# Side-chain swaps in a minibinder against a VapC ribonuclease

Target, a bacterial VapC toxin family PIN domain ribonuclease: MIVLDTHTLLWWIDASAPLPVKATKIIKQAIQKKSLYISAMSFWEIAMLHKKGRLALSLEIHTWVEKVLLLPSLHIIDPTPSILINSLQLQGLSPDPADRIIVATALKLGFPLVTKDQAITSSGVVKTIWD

Starting design, a 93-residue minibinder: SNKYKKLLKILENRGKNALKFIKAFKDVDKAAVLLPIENMKAYLKKILKKIEEDEEDDEDDDEEDPELKKKIAKKAKALLIRLDKLEAEAKNQ

The predicted pose of the binder on its target:
């Protein structure tokens, strides 16, 4: 059981960047067990990057999201009040709200976060998987 | 020329990585590979359209660009053919 950060989700769904062997194996296992999770905050982050011109999507954004939501192996976790409050109490993370909410989601579920982000990994706040 | 050399390298790396990724997930979940295939095809079609539009706007900058644009178009078209085959295999499995 794993949580993806936003960039890992994009790299999988858009086939847009390489995933290392370890991340690929764990994502493949999670798909097979229907135990792949993301925060709904990742959709906000994607929309923000797209609006700013920092992310090109292959489809119109609402269509792209609709297709992602149809994936049977993917579970979307809404930011509950407790997740939101807990995200602000995390020590040693950047102030970026998206990162904090995604990490708080992984902690609430008790699952590792699949991320290349060195700031999250070096913080030690959550167990991370990459290479 | 530098612009198109970078684009060619990006296309080669993304193409290789996408094919490796799609093949690794092919027998796990049909939906898990069909969406990445669709997205990569859309990306390649945007590159082909961009190159076609640039032929008239950028020719003043670098005379070597037509050869690089040809290489990019050839690579993108070859990847599209391979992705079409993988898509058909995933749908029929």
């Amino acid at each position: 059981m794993i949580v993806l950060d936003t960039h890992t989700l994009l790299w999988w769904i858009d086939a847009s960047a390489p995933l290392p062997v370890k991340a690929t194996k764990i994502i493949k296992q999670a798909i097979q067990k229907k135990s792949l999770y993301i925060s709904a905050m990742s959709f906000w982050e994607i929309a923000m990057l797209h609006k700013k011109g920092r992310l090109a999507l292959s489809l119109e954004i609402h269509t792209w999201v609709e297709k992602v939501l149809l994936l049977p192996s993917l579970h979307i976790i809404d930011p509950t009040p407790s997740i939101l409050i807990n995200s602000l109490q995390l020590q040693g993370l950047s102030p970026d709200p998206a990162d904090r909410i995604i990490v708080a989601t992984a902690l609430k579920l008790g699952f590792p976060l699949v991320t290349k982000d060195q700031a999250i990994t070096s913080s030690g706040v959550v167990k991370t998987i990459w290479d | 020329s530098n612009k198109y050399k970078k684009l060619l390298k990006i296309l080669e790396n993304r193409g290789k990585n996408a094919l490796k990724f799609i093949k690794a997930f092919k027998d796990v979940d049909k939906a898990a590979v069909l969406l990445p295939i669709e997205n990569m095809k859309a990306y390649l079609k945007k590159i082909l359209k961009k190159i076609e539009e640039d032929e008239e706007d950028d020719e003043d900058d670098d005379e070597e660009d037509p050869e690089l644009k040809k290489k990019i178009a050839k690579k993108a078209k070859a990847l599209l053919i391979r992705l079409d085959k993988l898509e058909a295999e995933a749908k029929n499995q």

The binder met the target with two helices and the loop between them. Its first helix ran from the target's Ser16–Leu19 loop past Trp12 to the helix bearing Thr24, Ile27, Lys28 and Ile31. Its second helix crossed the target's Ile13, Lys67 and Val68 and reached Leu57 and Ser58.

All structures were modelled, and each verdict on binding came from a computed rating of the interface, not a measurement. A script chose the swaps, making each mutant from the best design so far, against which it was then judged.

## Along the two helices

N17H replaced the binder's Asn17, which rested on the target's Pro18. The swap was predicted to be harmless, but brought no gain and was not kept. Histidine touched the target's Ala17 as well as Pro18, an extra contact that seemed to count for little.

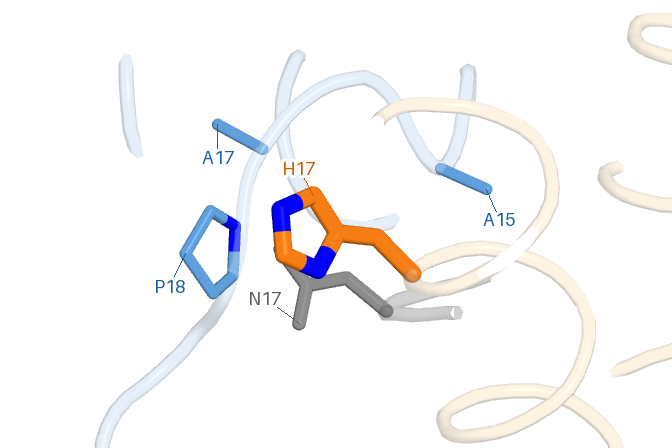
N17H beside the target's Ala15, Ala17 and Pro18, with the old side chain gray, the new one orange and target residues blue. Throughout, dashed lines are the polar contacts of just the one model drawn; only those that persist from model to model count as bonds in the text.

F21W enlarged the binder's Phe21, which lay against the target's Trp12 and Leu19. Predicted binding was about the same, so phenylalanine stayed. Tryptophan had the same two partners, suggesting that either aromatic ring could cover this hydrophobic patch.

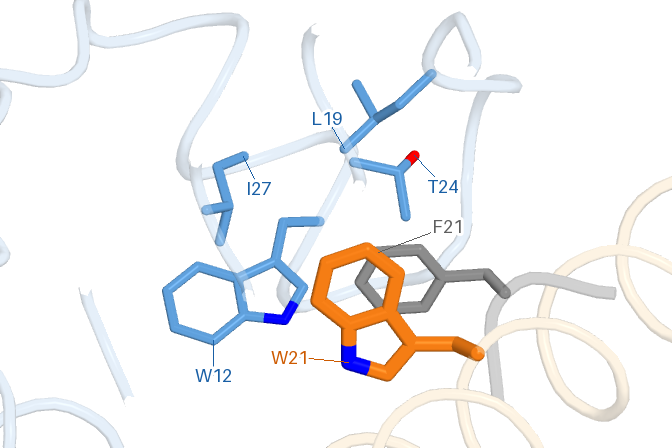
F21W with the target's Trp12, Leu19, Thr24 and Ile27.

A24E/A42G changed two binder alanines. Ala24 hydrogen-bonded through its backbone to the target's Lys28, and Ala42 leaned on the target's Ser58. This mutant was expected to be a stronger binder and became the best design so far. Glu24 kept the backbone bond, while Gly42 only grazed Ser58. The binder's Phe25 gained contact with the target's Trp12, and its Asn39 gained a backbone hydrogen bond to Ser58. An acid near Lys28 or extra room near Ser58 could have helped, but neither swap was tested alone.

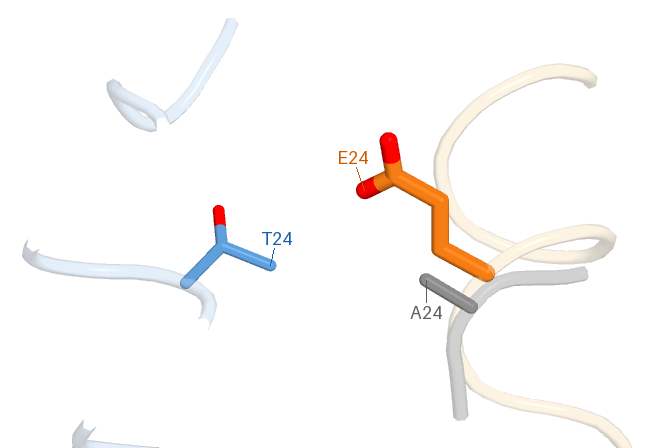
The A24E swap next to the target's Thr24.

Y43F took the hydroxyl off the binder's Tyr43, which only brushed the target's Ser58. The mutant was neither a better nor a poorer predicted binder and was set aside. Phenylalanine made no lasting contact with the target, so the hydroxyl had probably contributed little.

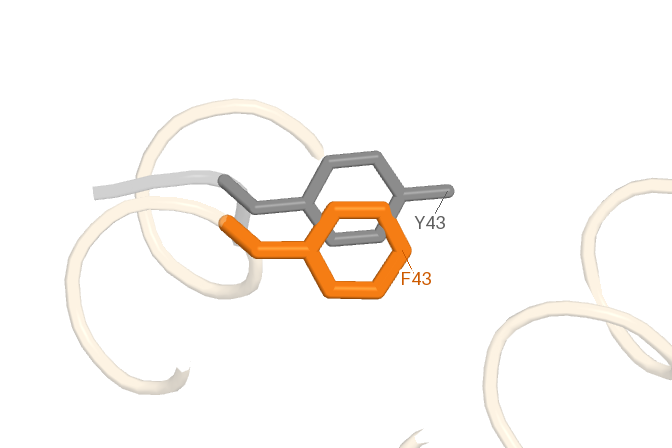
Y43F, with no target residue near enough to be drawn.

N17D put a negative charge on the binder's Asn17, which now touched the target's Ala17 and Pro18. Expected binding held level, and asparagine remained. Aspartate kept only Pro18. The target's Trp12 gained contacts with the binder's Ala32 and Pro36 but lost Phe25, changes that may have offset one another.

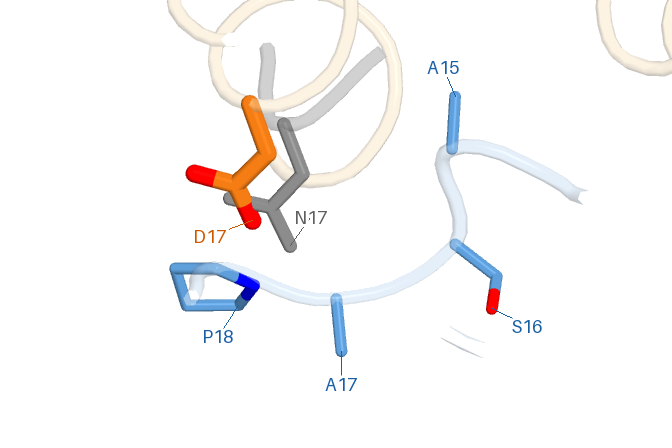
N17D along the target's loop from Ala15 to Pro18.

A18E lengthened and charged the binder's Ala18, which sat just within reach of the target's Ala15. It was predicted to be harmful and was dropped. The mutant could not be placed on the target with confidence, so its contacts were unknown. Crowding of the loop or repulsion from the target's Asp14 were possible causes.

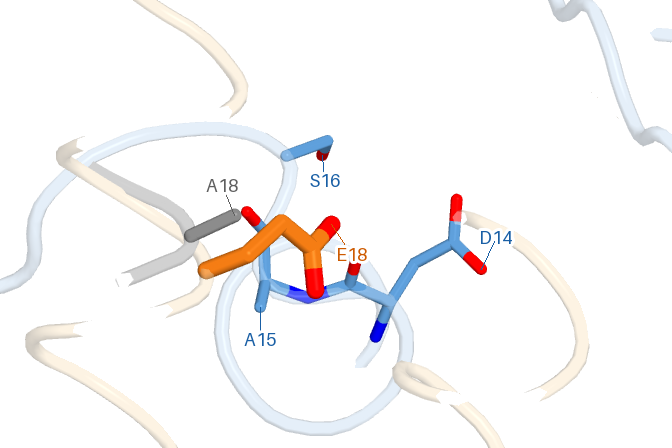
A18E near the target's Asp14, Ala15 and Ser16.

## The connecting loop and nearby helix positions

D29E/A32I altered the binder's Asp29, which lay on the target's Ile31, and its Ala32, which skimmed the target's Trp12 and Leu71. The pair left predicted binding essentially unchanged and was not adopted. Glu29 touched the target's Pro72 and hydrogen-bonded to Ser73, while Ile32 pressed on Trp12 and Ile31. The binder's Arg14 lost its packing against the target's Ser16. Gains and losses may have balanced.

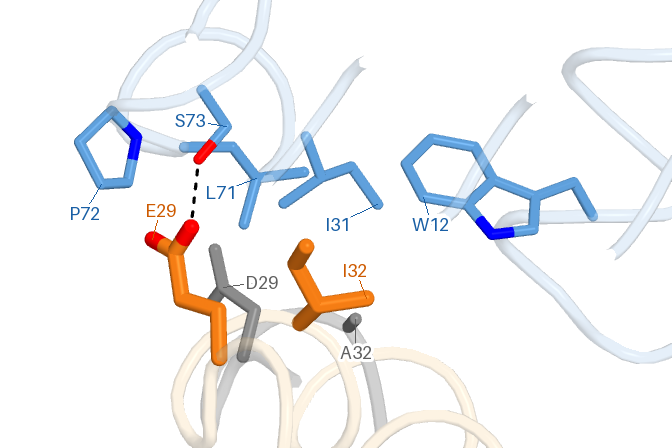
D29E/A32I among the target's Trp12, Ile31, Leu71, Pro72 and Ser73.

N17Q added a methylene to the binder's Asn17, the neighbor of the target's Ala17 and Pro18. The result was a poorer predicted binder, and it was discarded. Glutamine touched only Pro18, and the binder's Asn39 lost its backbone bond to the target's Ser58. Aspartate had given up Ala17 without penalty, so the local contacts did not explain the decline.

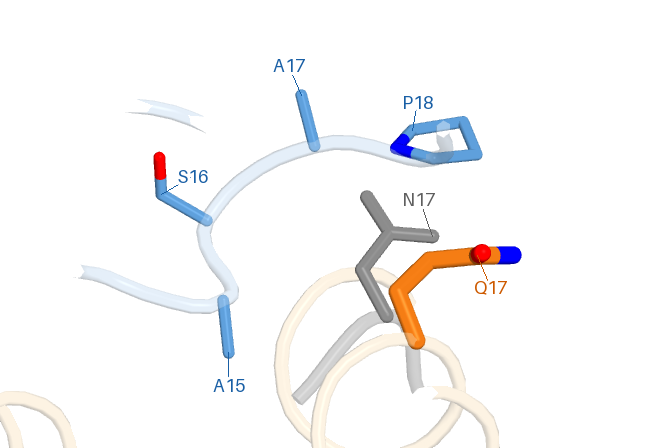
N17Q with the target's Ala15, Ser16, Ala17 and Pro18.

N39F exchanged an amide for an aromatic ring in the second helix, where the binder's Asn39 had hydrogen-bonded to the target's Asp14 and Ser58. The mutant was expected to be a much stronger binder and took over as the best design so far. Phe39 nestled among the target's Ile13, Leu59, Trp64, Lys67 and Val68. The binder's Arg14, Asn17 and Tyr43 gained hydrogen bonds to the target backbone at Ala56, Ala15 and Ser58, respectively, although its Leu35 let go of Ile13 and Val68. Burying a ring in this largely hydrophobic pocket probably outweighed the lost polar bonds, which water can also satisfy.

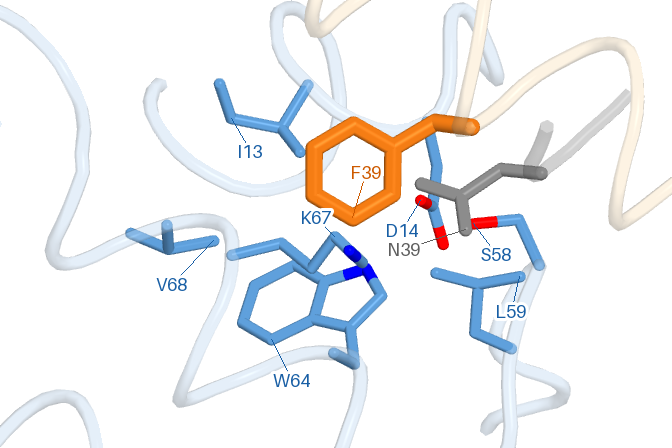
N39F amid the target's Ile13, Asp14, Ser58, Leu59, Trp64, Lys67 and Val68.

D29L removed the charge from the binder's Asp29, beside the target's Ile31. This was predicted to be very harmful, and aspartate stayed. Leucine touched both Ile31 and the target's Pro72, but a salt bridge that had formed between the binder's Glu24 and the target's Lys28 disappeared. Since glutamate had been tolerated in a double mutant, the loop may have needed an acidic or polar residue to sit properly.

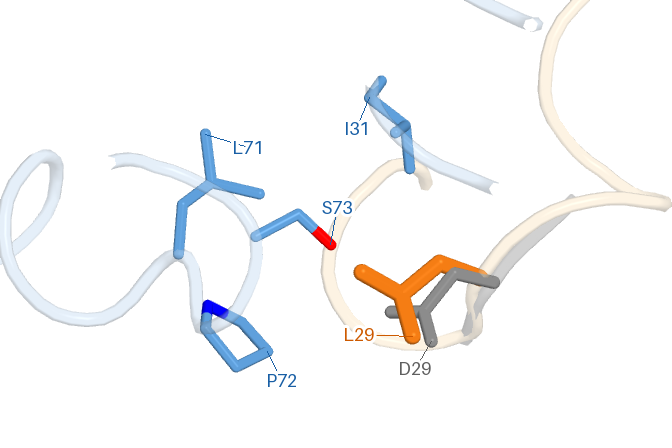
D29L facing the target's Ile31, Leu71, Pro72 and Ser73.

## Opposite the target's helices

L35Y placed a phenol ring at the binder's Leu35, then in contact with the target's Leu70 and Leu71. A far poorer predicted binder resulted, and it was not kept. Tyrosine touched the same two leucines, so the contacts offered no explanation. Its rigid ring and polar tip may have suited this greasy surface badly.

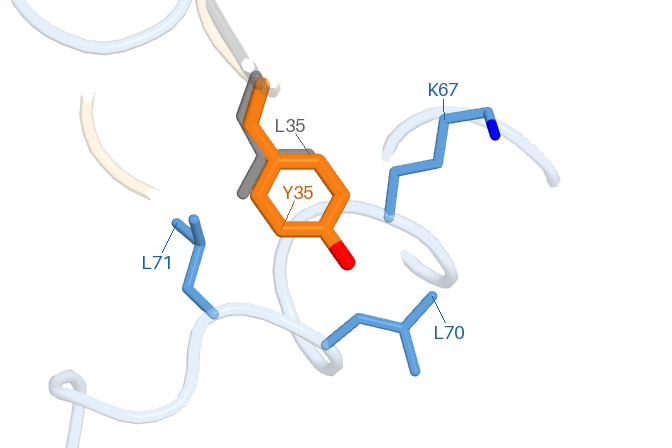
L35Y against the target's Lys67, Leu70 and Leu71.

F25L shrank the binder's Phe25, which spanned the target's Trp12, Thr24, Ile27, Lys28 and Ile31. The mutant was expected to bind much more weakly and was rejected. Leucine reached only Lys28 and Ile31. The binder's Phe21 traded the target's Ala15 for Thr24, while its Arg14 and Asn17 lost their holds on Ala56 and Ala17. The broad ring had probably anchored the first helix in a way leucine could not.

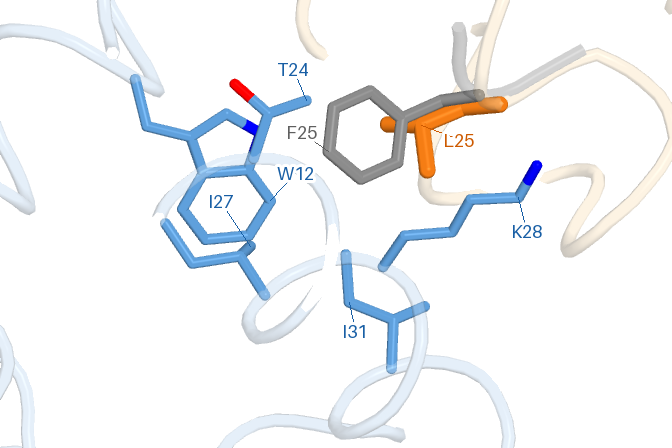
F25L with the target's Trp12, Thr24, Ile27, Lys28 and Ile31.

F21V/D29Y changed the binder's Phe21, which covered the target's Trp12, Ala15 and Leu19, together with its Asp29, next to the target's Ile31. The combination was predicted to be severely harmful and went no further. Val21 scarcely reached Trp12, and Tyr29 lay on Ile31 and Pro72. The salt bridge from the binder's Glu24 broke again, and its Tyr43 lost the backbone bond to the target's Ser58. Lost aromatic cover was a plausible cause, but removing the acid at 29 had already been costly by itself, so the blame could not be divided.

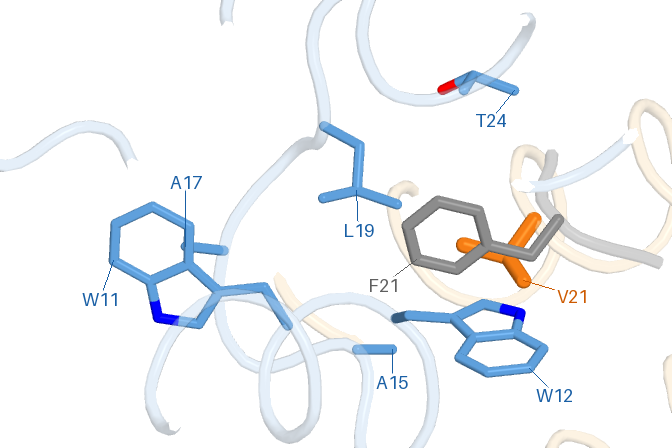
The F21V swap near the target's Trp12, Ala15, Leu19 and Thr24.

## Opposite the target's loops

N13L/A18L put leucines in place of the binder's Asn13 and Ala18, both in faint contact with the target's Ala15. The mutant was expected to be a weaker binder, so neither swap was retained. Leu13 grazed the target's Ser16 and Leu18 settled against Ala15, while the binder's Glu24 lost touch with the target's Thr24 and Lys28. Together with A18E, this hinted that position 18 had little room, though N13L could also have contributed.

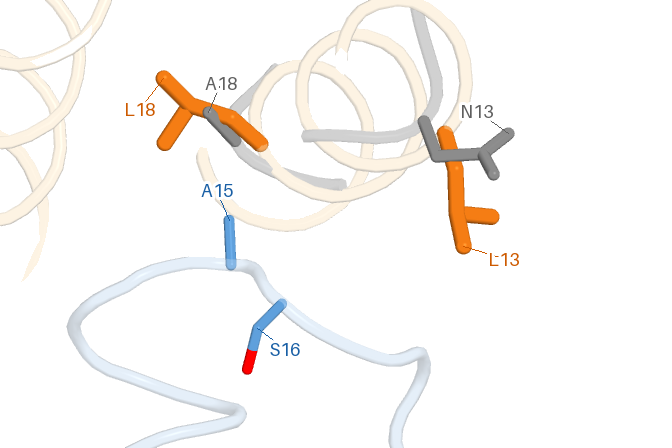
N13L/A18L beside the target's Ala15 and Ser16.

K20R replaced the binder's Lys20, which hardly met the target's Leu19. It was predicted to be neutral, and lysine stayed. Arginine hydrogen-bonded to the target's Thr24 and the Leu19 backbone, while the binder's Asn17 slipped off Ala17. Bonds at the rim must compete with water, which may explain the lack of benefit.

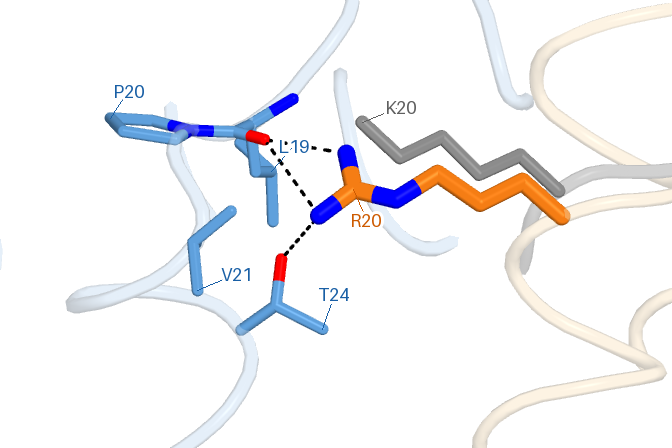
K20R by the target's Leu19, Pro20, Val21 and Thr24.

G42N gave a side chain back to the binder's Gly42, which lightly touched the target's Ser58 and Leu59. The mutant was an equally good predicted binder and was passed over. Asparagine rested on both residues, but the binder's Tyr43 lost its contacts with Ser58, perhaps an even trade. Glycine did not appear to be essential here.

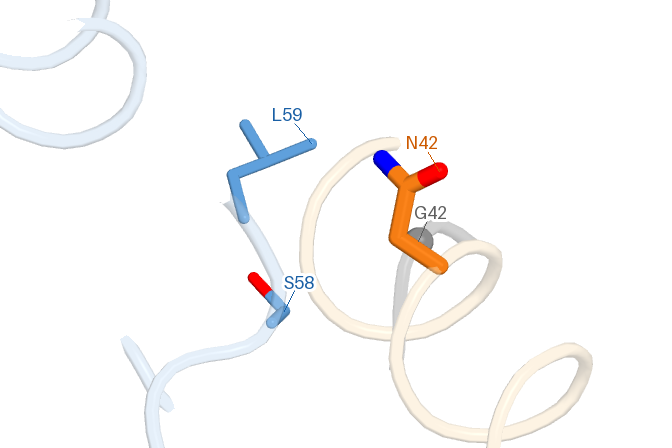
G42N next to the target's Ser58 and Leu59.

K46R kept the positive charge of the binder's Lys46, a hydrogen-bond donor to the backbone of the target's Leu57. The swap was predicted to be harmless without helping, and was left out. Arginine made the same bond, although the binder's Tyr43 lost its backbone bond to Ser58. Either long, basic side chain seemed able to serve.

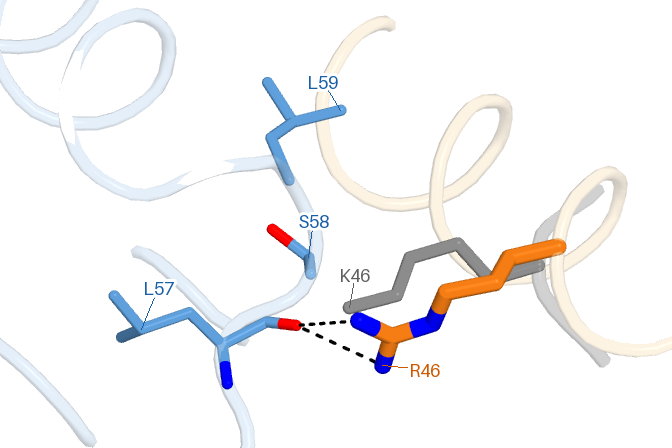
K46R with the target's Leu57, Ser58 and Leu59.

P36I replaced the binder's Pro36, a second-helix residue that by then had no consistent contact with the target. The mutant was a better predicted binder and was carried forward. Ile36 lay against the target's Ile13. The binder's Arg14 switched from the target's Ala56 to Asp14, making a salt bridge and a backbone bond, and its Asp29 bonded to Ser73. The binder's Glu24 lost its backbone bond to Lys28, and its Val28 left Gln32. Isoleucine probably extended the hydrophobic patch beside Phe39, and restoring the backbone NH that proline lacks may have steadied the helix.

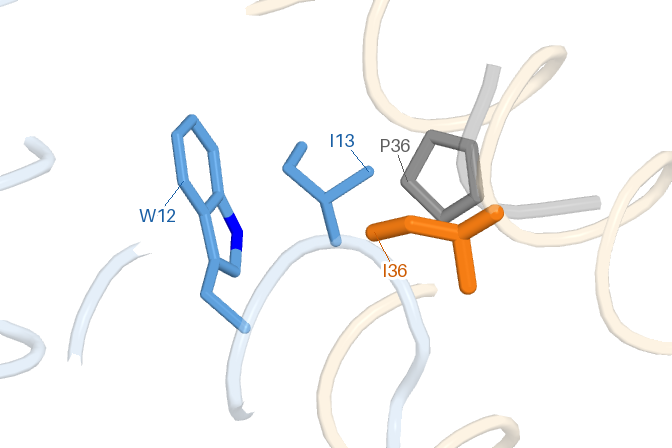
P36I beside the target's Trp12 and Ile13.

## The resulting interface

The best design overall carried A24E/P36I/N39F/A42G. It had a confidently modelled interface and was expected to be a far stronger binder than the starting design.

Its sequence: SNKYKKLLKILENRGKNALKFIKEFKDVDKAAVLLIIEFMKGYLKKILKKIEEDEEDDEDDDEEDPELKKKIAKKAKALLIRLDKLEAEAKNQ

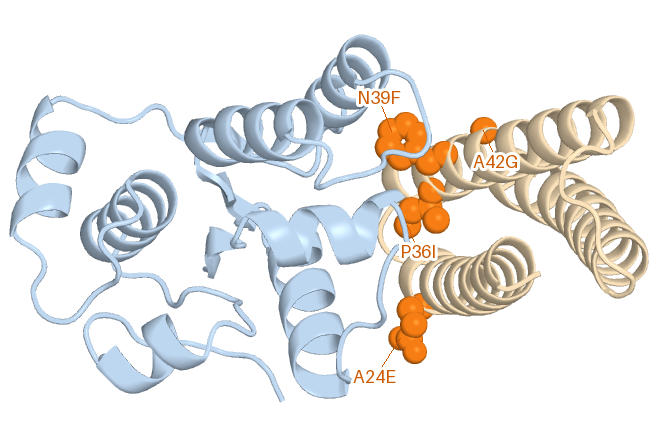
The whole final complex, with the target pale blue, the binder pale orange and side chains that differ from the start shown as orange spheres.

## What the predictions favored

Above all, the predictions favored well-fitted hydrophobic side chains. The binder's Phe39 filled the pocket formed by the target's Ile13, Leu59, Trp64, Lys67 and Val68, flanked by aliphatic Leu35 and Ile36. Its Phe25 bridged the target's Trp12 and the Thr24–Ile31 helix, and either phenylalanine or tryptophan at binder position 21 covered Trp12 and Leu19.

Around this core, the preferred design paired charges: the binder's Arg14, Glu24 and Glu38 with the target's Asp14, Lys28 and Lys67, respectively, though none of these pairs was tested in isolation. The models also favored an acid at binder position 29, near the target's Ser73, and accepted lysine or arginine at 46 for the Leu57 backbone. The conservative or polar swaps tried at 20 and 43, and asparagine for glycine at 42, made little difference.

The changes to avoid in the binder, by these predictions, were leucine at 25, tyrosine at 35, a hydrophobic residue at 29, glutamine at 17 and, less certainly, bulk at 18 or a small side chain at 21.